# Side-chain swaps in a nanobody against an Enterococcus DUF4288 protein

The target is a DUF4288 domain-containing protein from Enterococcus.

Target sequence: MAYFSLSILFEAFEAKTKISRKAYEHRIVLVQFPAKPDKATLIEYCKQHLTEEPYQTADGSLDFWQVSKIIDCFELVEEVPENIHTPLEVYSRYFADDFDSTREEILEKYFSDYVYEDQEND

Starting nanobody sequence: QVQLVESGGGVVQPGRSLRLSCAASGFTILLAVMGWYRQAPGKQRELVASIINVVRMTNYADSVKGRFTISRDNSKNTMYLQMNSLKPEDTAVYYCAKLNGYSPDYPDYWGQGTQVTVSS

Computed backbone of the complex, before any changes:
């Protein structure tokens, strides 16, 4: 088993109507697989292990989060501490947008600052 | 017990460089969201740079983009801030922080700070 960091975009929906709330959450989750999974495997994993029960909002509606996009999946080469249980959410950021934005516009607007850094060259 | 210890501050002339270090103990920075903040005299503490270490995702304040680089060495459990092309307005106390990884971002722990002074 190897450790992977999984970067995911979730989108909120109203449970009865399935209408998008145009509300998003970027989650980064530590996960384990025997080898680097393909996208279909990651999508199924998210549905089985990262799906939350629908929840009641302040206005009384029932909403749920659904995977919108697998942004990236990286194998960790670093040692992960013992007693870490996966899936482990290590980061999440909520954001909501204007009514007419597409998923692609959201990704460009909020994920354009997503940059990989390599410290080994120091 | 979480501790953050900054070092590498000093007095430099404009246009020069400094490298700050933040040695962490009591947790692994690999699974952490880390940040550098600064506070000039009479001003509020402001975020300079942050990193989501496990994915090496960084973010920078507009005022330092292209000049400052956040990085880390996970084997030394240490985060860095490379500050190039320093300006007098970069004069501040610089703090290392361990951020809350949930929105809204809020630091859980702070270091003591290291003074950076940029003057002629």
């Amino acid at each position: 088993m190897a450790y992977f960091s999984l970067s995911i975009l979730f989108e909120a929906f109203e449970a009865k109507t399935k209408i998008s709330r145009k509300a998003y959450e970027h989650r980064i989750v530590l996960v384990q697989f025997p080898a680097k999974p393909d996208k279909a495997t990651l999508i199924e994993y998210c549905k089985q292990h990262l799906t939350e029960e629908p929840y009641q909002t302040a206005d009384g509606s029932l909403d749920f989060w659904q995977v919108s996009k697998i942004i990236d999946c990286f194998e960790l080469v670093e040692e992960v501490p013992e007693n870490i249980h996966t899936p482990l959410e290590v980061y999440s950021r909520y954001f909501a947008d204007d009514f007419d934005s597409t998923r692609e516009e959201i990704l460009e607007k909020y994920f354009s600052d997503y940059v990989y850094e390599d410290q080994e060259n120091d | 017990q979480v501790q953050l210890v900054e070092s590498g501050g000093g007095v430099v002339q404009p246009g020069r460089s400094l490298r700050l270090s933040c040695a962490a103990s009591g947790f692994t920075i690999l699974l952490a969201v880390m940040g550098w903040y600064r506070q000039a005299p009479g001003k509020q503490r402001e975020l300079v740079a942050s990193i989501i270490n496990v994915v090496r995702m960084t973010n920078y304040a507009d005022s330092v983009k292209g000049r400052f680089t956040i990085s880390r060495d996970n084997s030394k459990n240490t985060m860095y801030l490379q500050m190039n092309s320093l300006k007098p307005e970069d004069t501040a106390v610089y703090y290392c922080a361990k951020l809350n990884g949930y929105s809204p971002d809020y630091p859980d722990y702070w270091g003591q700070g290291t003074q950076v002074t940029v003057s002629s």

Every structure and every effect on binding described here is inferred by computation, not observed in an experiment.

## Ile52Trp and Ser103Glu

What happens when the starting binder takes Ile52Trp in CDR2 and Ser103Glu in CDR3?

Prediction: The candidate ranks far worse, and the starting design remains the incumbent. Ile52 rests against the target's Ile28 and Tyr91, while Ser103 has no stable partner. The altered binder cannot be placed reliably on the target. Tryptophan may be too bulky for that patch, though the new charge could also contribute.

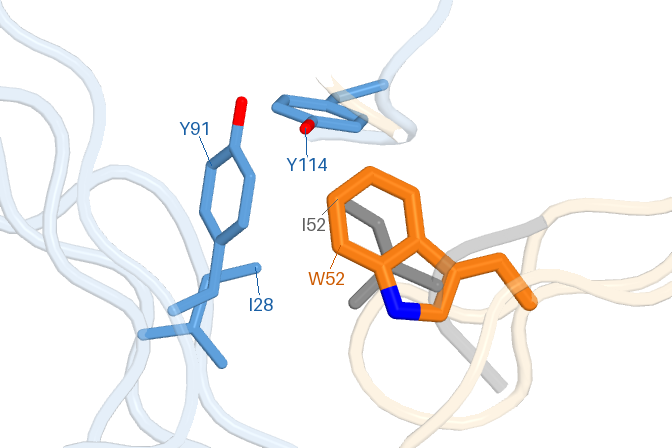
Close-up of Ile52Trp, with the old side chain gray, the new one orange, and the target's Ile28, Tyr91 and Tyr114 blue. The close-ups each come from a single predicted structure, whose polar contacts are dashed; the discussion ignores those that don't recur across predictions.

## Val55Asn

How does the polar swap Val55Asn fare in CDR2?

Prediction: Computed binding goes up, making this candidate the incumbent. Like valine, asparagine lies against the target's Ile28, but its amide also forms a hydrogen bond with the target's Tyr114. That bond plausibly outweighs a lost contact between the binder's Val54 and the target's Ser5.

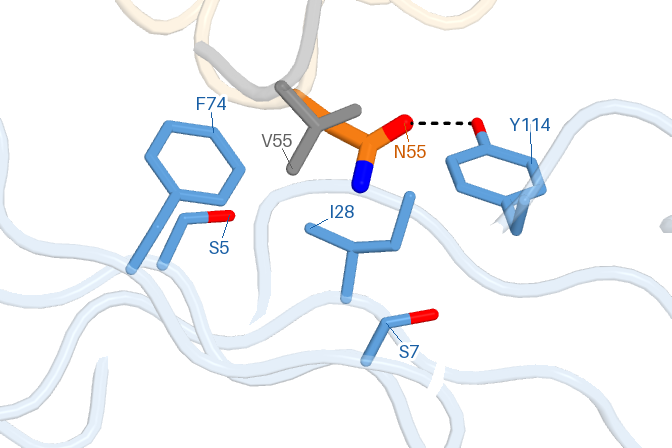
Val55Asn with the target's Ser5, Ser7, Ile28, Phe74 and Tyr114.

## Thr28Ala and Val54Ile

What comes of pairing Thr28Ala in CDR1 with Val54Ile in CDR2?

Prediction: Predicted affinity rises, and both swaps join Asn55 in the incumbent. Binder position 28 touches the target's Pro81 either way. Val54 meets only the target's Leu76, whereas Ile54 also reaches its Ser5, Leu30 and Val90, so the extra carbon seems to fill a mostly hydrophobic hollow. Elsewhere, the binder's Leu31 gains the target's Pro81, and Asn55 loses the target's Ile28. This candidate alone cannot divide the credit between the swaps.

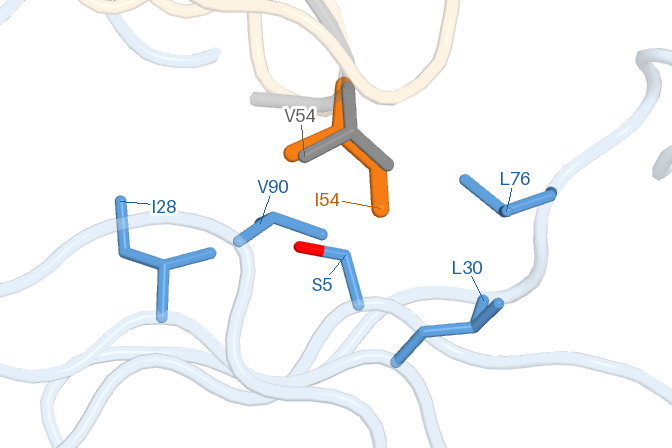
Val54Ile among the target's Ser5, Ile28, Leu30, Leu76 and Val90.

## Ile52Arg and Asn55Asp

What if CDR2 acquires opposite charges through Ile52Arg and Asn55Asp?

Prediction: Computed binding goes down sharply, so neither swap is kept. Arg52 preserves isoleucine's contacts with the target's Ile28 and Tyr91 and adds a hydrogen bond to its Tyr114. Asn55 bonds to that same tyrosine and leans on the target's Phe74, but Asp55 only grazes the surface. The binder's Ile54 also trades the target's Ser5 and Leu30 for Ile28, and its Leu31 loses the target's Ile84. Burying charge on this largely nonpolar face is probably costly, though either swap could be responsible.

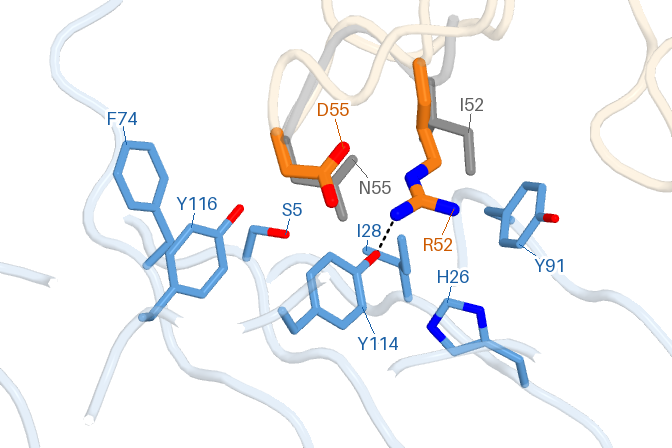
Asn55Asp and Ile52Arg with target residues including Ile28, Phe74, Tyr91 and Tyr114.

## Ile54Val

What does Ile54Val do, restoring the original valine while Ala28 stays?

Prediction: The candidate comes out behind, and the incumbent keeps Ile54. Valine still touches the target's Leu76 and Val90 but falls short of its Ser5 and Leu30. The binder's Leu31 also loses the target's Val90, while Asn55 and Tyr102 settle against the target's Ile28 and Glu89, respectively. This lone swap shows that the prediction favors isoleucine over valine here, presumably for its fuller packing.

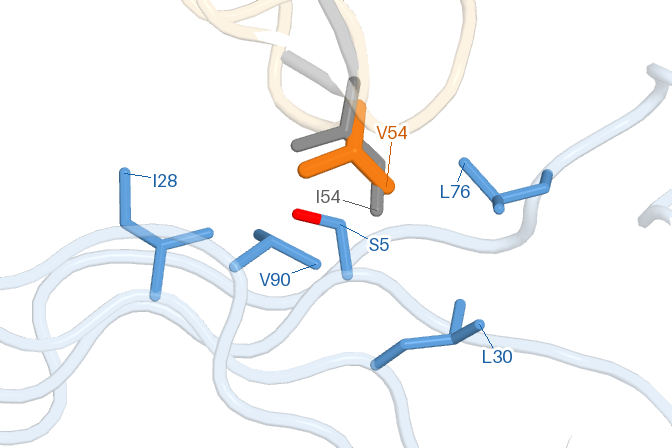
Ile54Val beside the target's Ser5, Ile28, Leu30, Leu76 and Val90.

## Tyr102Arg

How does the binder respond to Tyr102Arg in CDR3?

Prediction: Predicted affinity is about the same, and the incumbent stands. Tyr102 only brushes the target's Glu89 and Ser92, while arginine forms a salt bridge with Glu89. The charges suit each other, but the cost of shedding water and ordering a long side chain may cancel the benefit.

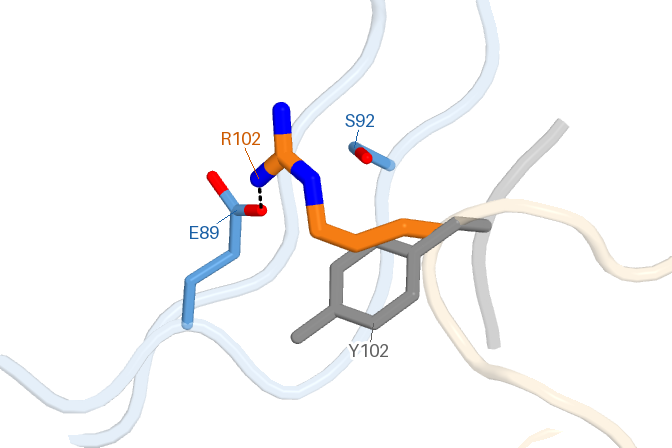
Tyr102Arg with the target's Glu89 and Ser92.

## Leu31Tyr

What follows when Leu31Tyr puts an aromatic ring into CDR1?

Prediction: Predicted affinity falls steeply, and Leu31 stays. The leucine nestles among the target's Pro81, Ile84 and Val90, whereas the tyrosine variant yields no dependable binding arrangement. A larger, rigid side chain with a polar tip probably fits this nonpolar niche poorly.

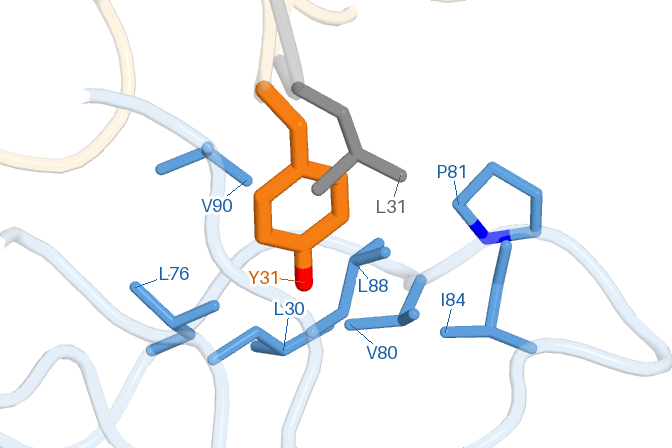
Leu31Tyr laid onto the earlier design's pose, with target residues including Pro81, Ile84, Leu88 and Val90.

## Leu30Arg and Met57Ile

Where do Leu30Arg in CDR1 and Met57Ile in CDR2 leave the binder?

Prediction: It comes out far behind, and both swaps are dropped. In the incumbent, the binder's Leu30 lies along the target's Glu78 and Val80, and Met57 along the target's His26 and Tyr114. Arginine might seem a natural partner for Glu78, yet no trustworthy complex emerges. Losing leucine's nonpolar packing, methionine's flexible reach, or both could be the cause.

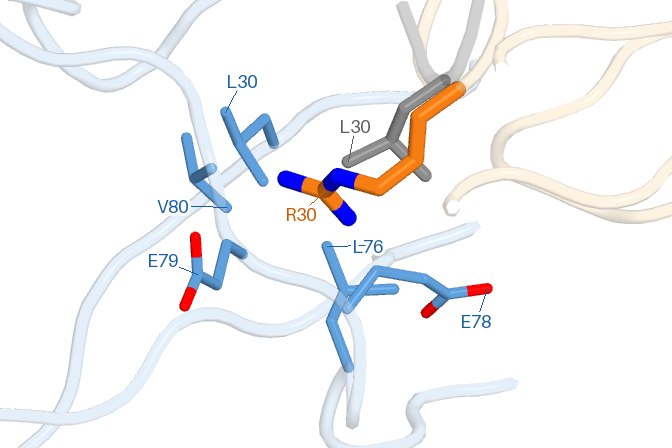
The binder's Leu30Arg overlaid on the earlier design's pose, near the target's Leu76, Glu78, Glu79 and Val80.

## Ile52Phe and Ile54Leu

How do the hydrophobic swaps Ile52Phe and Ile54Leu play out in CDR2?

Prediction: The pair ranks much worse, leaving the incumbent in place. Ile52 covers the target's Ile28 and Tyr91, and Ile54 sits among its Ser5, Leu30, Leu76 and Val90. With both replaced, the binder's placement becomes too uncertain to assign contacts. Shape apparently matters as well as hydrophobicity, although the ring's bulk and leucine's different branching cannot be judged separately.

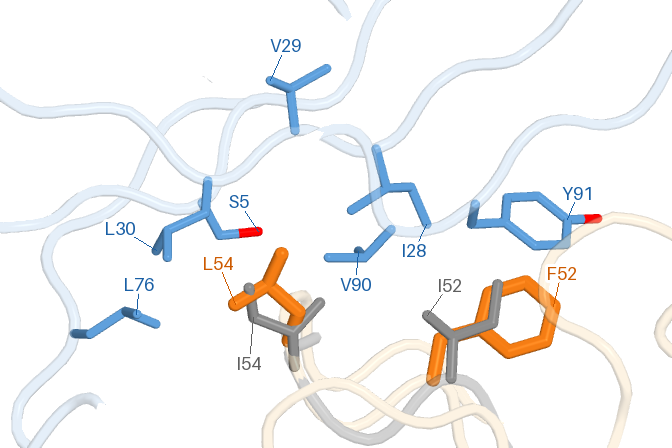
Ile54Leu and Ile52Phe with target residues including Ile28, Leu30, Leu76, Val90 and Tyr91.

## Ile52Leu and Tyr102Trp

What is the effect of Ile52Leu in CDR2 together with Tyr102Trp in CDR3?

Prediction: Predicted affinity is far lower, and neither swap goes forward. Leu52 retains isoleucine's partners, the target's Ile28 and Tyr91. Trp102 presses against the target's Glu89, which tyrosine only skims, and the binder's Leu31 loses the target's Pro81. These modest contact changes do not explain so large a drop.

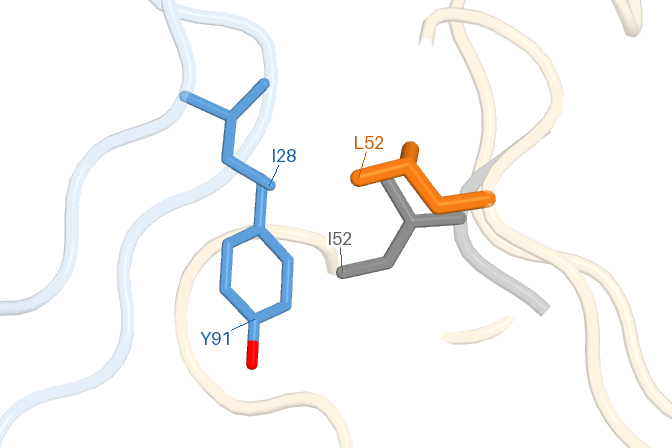
Ile52Leu against the target's Ile28 and Tyr91.

## Leu31Val and Arg56Asn

What happens with shorter side chains from Leu31Val in CDR1 and Arg56Asn in CDR2?

Prediction: Computed binding holds roughly steady, so the incumbent is retained. Val31 gives up the target's Pro81 and Ile84 but keeps its Val90 and picks up Leu88, perhaps an even exchange of nonpolar contacts. Arg56 makes only glancing contact with the target's Glu78, Val115 and Glu120, so little seems lost when Asn56 finds no lasting partner.

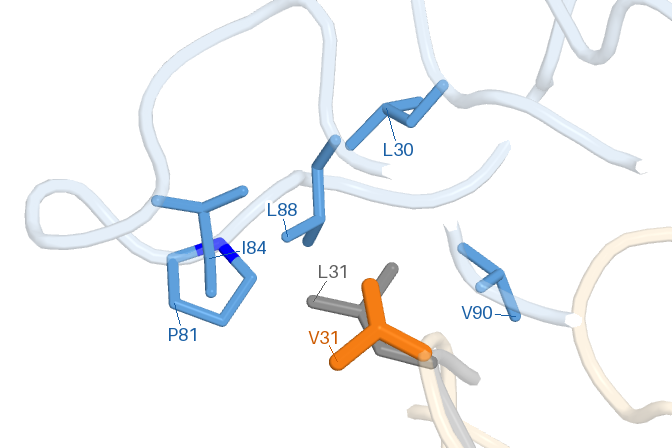
Leu31Val among the target's Leu30, Pro81, Ile84, Leu88 and Val90.

## Ile52Val and Tyr102Arg

How does Ile52Val in CDR2 fare alongside Tyr102Arg in CDR3?

Prediction: The candidate comes out ahead, and both swaps enter the incumbent. Val52 maintains the contacts with the target's Ile28 and Tyr91, and the binder's Met57 now reaches those residues too. Arg102 replaces tyrosine's faint contacts with a salt bridge to the target's Glu89. Since Tyr102Arg alone makes little difference, the gain appears to need Val52, either by itself or with the arginine. The smaller side chain may leave room for methionine to settle in.

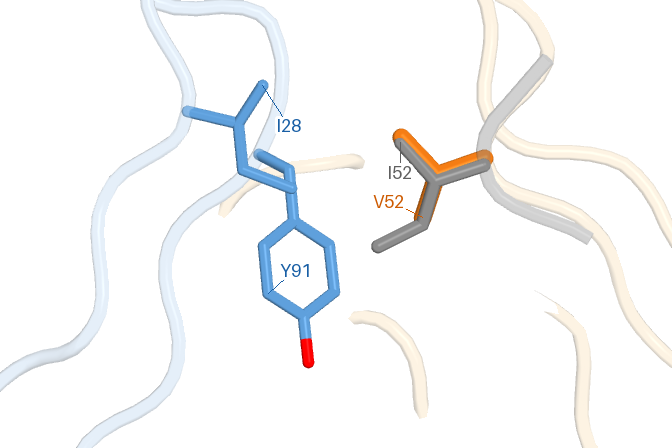
Ile52Val with the target's Ile28 and Tyr91.

## Asn53Ala and Tyr106Ile

What do Asn53Ala in CDR2 and Tyr106Ile in CDR3 do?

Prediction: The candidate ranks about level with the incumbent and is not adopted. Neither position engages the target consistently before or after, which probably explains the tolerance. A salt bridge appears between the binder's Lys65 and the target's Asp113 without evident benefit.

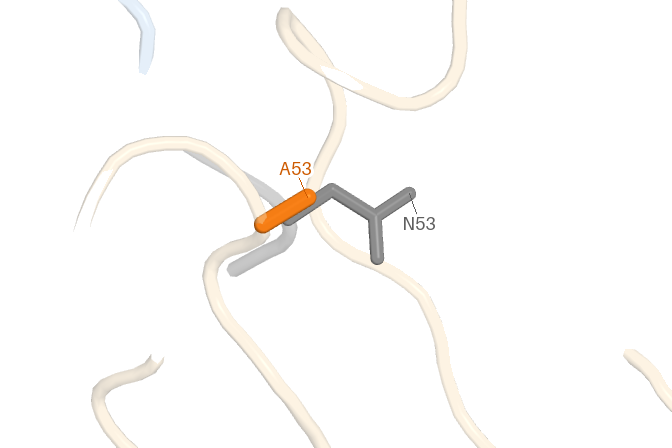
Asn53Ala, with no target residue near enough to be drawn.

## Asn55Tyr and Met57Ile

What results from combining Asn55Tyr and Met57Ile in CDR2?

Prediction: Computed binding goes down a long way, and the incumbent keeps Asn55 and Met57. Asn55 touches the target's Ile28 and Phe74. Tyrosine adds its Ser7, Asp72 and Tyr114, with a hydrogen bond to Asp72. However, Met57 spans the target's His26, Ile28, Tyr91 and Tyr114, and isoleucine holds only Ile28. Elsewhere, the backbone of the binder's Ile54 gains a hydrogen bond to the target's Ser5, while Leu31 loses the target's Val90.

Both candidates carrying Met57Ile fare badly, which casts suspicion on losing methionine, but that swap is never tested alone.

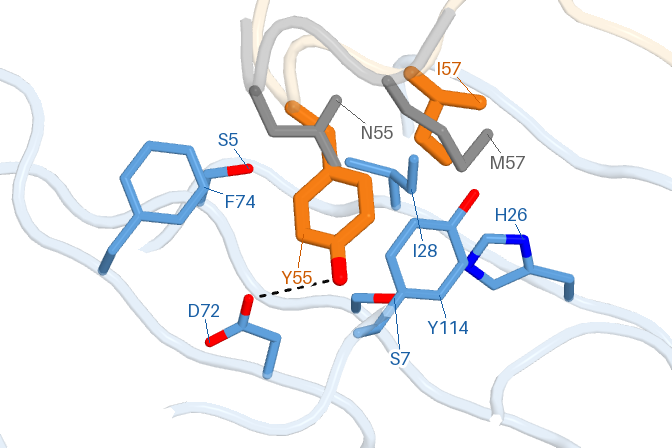
Asn55Tyr and Met57Ile with target residues including His26, Ile28, Asp72, Phe74 and Tyr114.

## Gly101Ala and Asp108Glu

How do Gly101Ala and Asp108Glu in CDR3 affect the binder?

Prediction: Predicted affinity hardly moves, and the incumbent stays. Binder residue 101 forms a backbone-to-backbone hydrogen bond with the target's strand residue Ser92, which alanine can make just as glycine does. Position 108 has no regular partner with either acid. The binder's Pro104 gains contact with the target's Arg93, to no clear advantage.

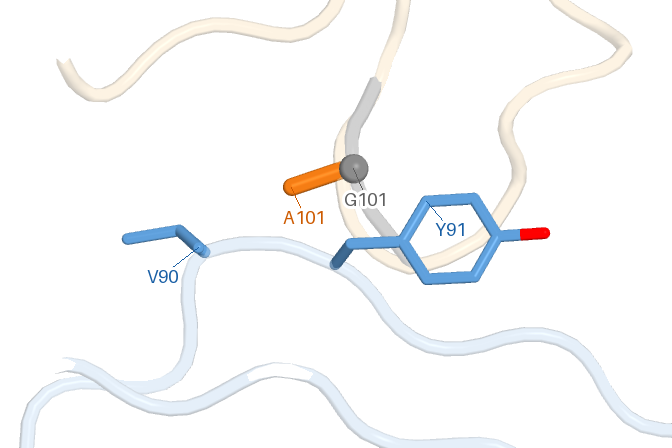
Gly101Ala near the target's Val90 and Tyr91.

## Asn53Ala and Gly101Ala

What if Asn53Ala in CDR2 accompanies Gly101Ala in CDR3?

Prediction: Computed binding is essentially unchanged, and neither swap is taken up. Position 53 still lacks a stable contact, and Ala101 preserves the backbone bond to the target's Ser92. The binder's Pro104 again meets the target's Arg93. Both alanines appear to be tolerated without adding much.

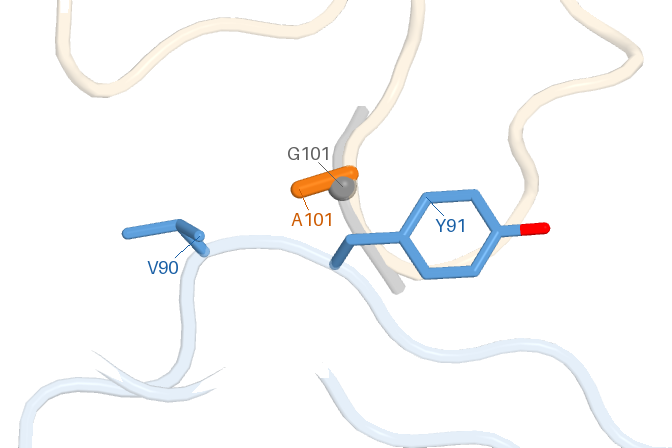
Gly101Ala in this candidate, with the target's Val90 and Tyr91.

## The resulting design

Which candidate ranks best overall?

It is the incumbent carrying Thr28Ala, Ile52Val, Val54Ile, Val55Asn and Tyr102Arg. Its predicted affinity is far higher than that of the starting nanobody, and confidence in its modelled interface is moderate.

Final sequence: QVQLVESGGGVVQPGRSLRLSCAASGFAILLAVMGWYRQAPGKQRELVASIVNINRMTNYADSVKGRFTISRDNSKNTMYLQMNSLKPEDTAVYYCAKLNGRSPDYPDYWGQGTQVTVSS

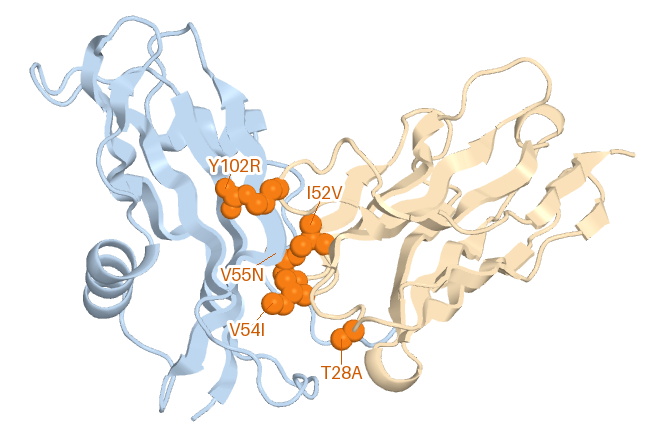
The whole final complex, with the target pale blue, the binder pale orange and the side chains that differ from the start as orange spheres.

## What does this target want from a binder?

The predictions favor closely fitted nonpolar side chains in CDR2. Val52 covers the target's Ile28 and Tyr91, and Ile54 fills the space among its Ser5, Leu30, Leu76 and Val90. Flexible Met57 stretches across the target's His26, Ile28, Tyr91 and Tyr114. At binder position 55, neutral, polar asparagine is preferred to valine, although its initial hydrogen bond is absent from the final model, where it rests on the target's Ile28 and Phe74.

In CDR1, the predictions favor aliphatic residues: the binder's Leu30 against the target's Glu78 and Val80, and leucine or valine at position 31 near the target's Val90. The binder's Val33 and Pro104 add packing on the target's Tyr91.

Polar contacts complete the modelled interface. Glycine or alanine at binder position 101 bonds through its backbone to the target's Ser92. Framework residues Arg72 and Asn74 engage the target's Glu78, while Arg56 and Arg102 pair with its Asp118 and Glu89, respectively, though the Glu89 bridge brings no clear predicted gain alone.

The predictions disfavor tyrosine at binder position 31 and shortening Ile54 to valine. On the less certain evidence of paired swaps, they also discourage aromatic residues, arginine or leucine at 52, leucine at 54, aspartate or tyrosine at 55, isoleucine at 57 and arginine at 30. Trp102 and Glu103 likewise appear only in poorly ranked pairs. Overall, they favor small adjustments of fit over added bulk or charge in the nonpolar center of the interface.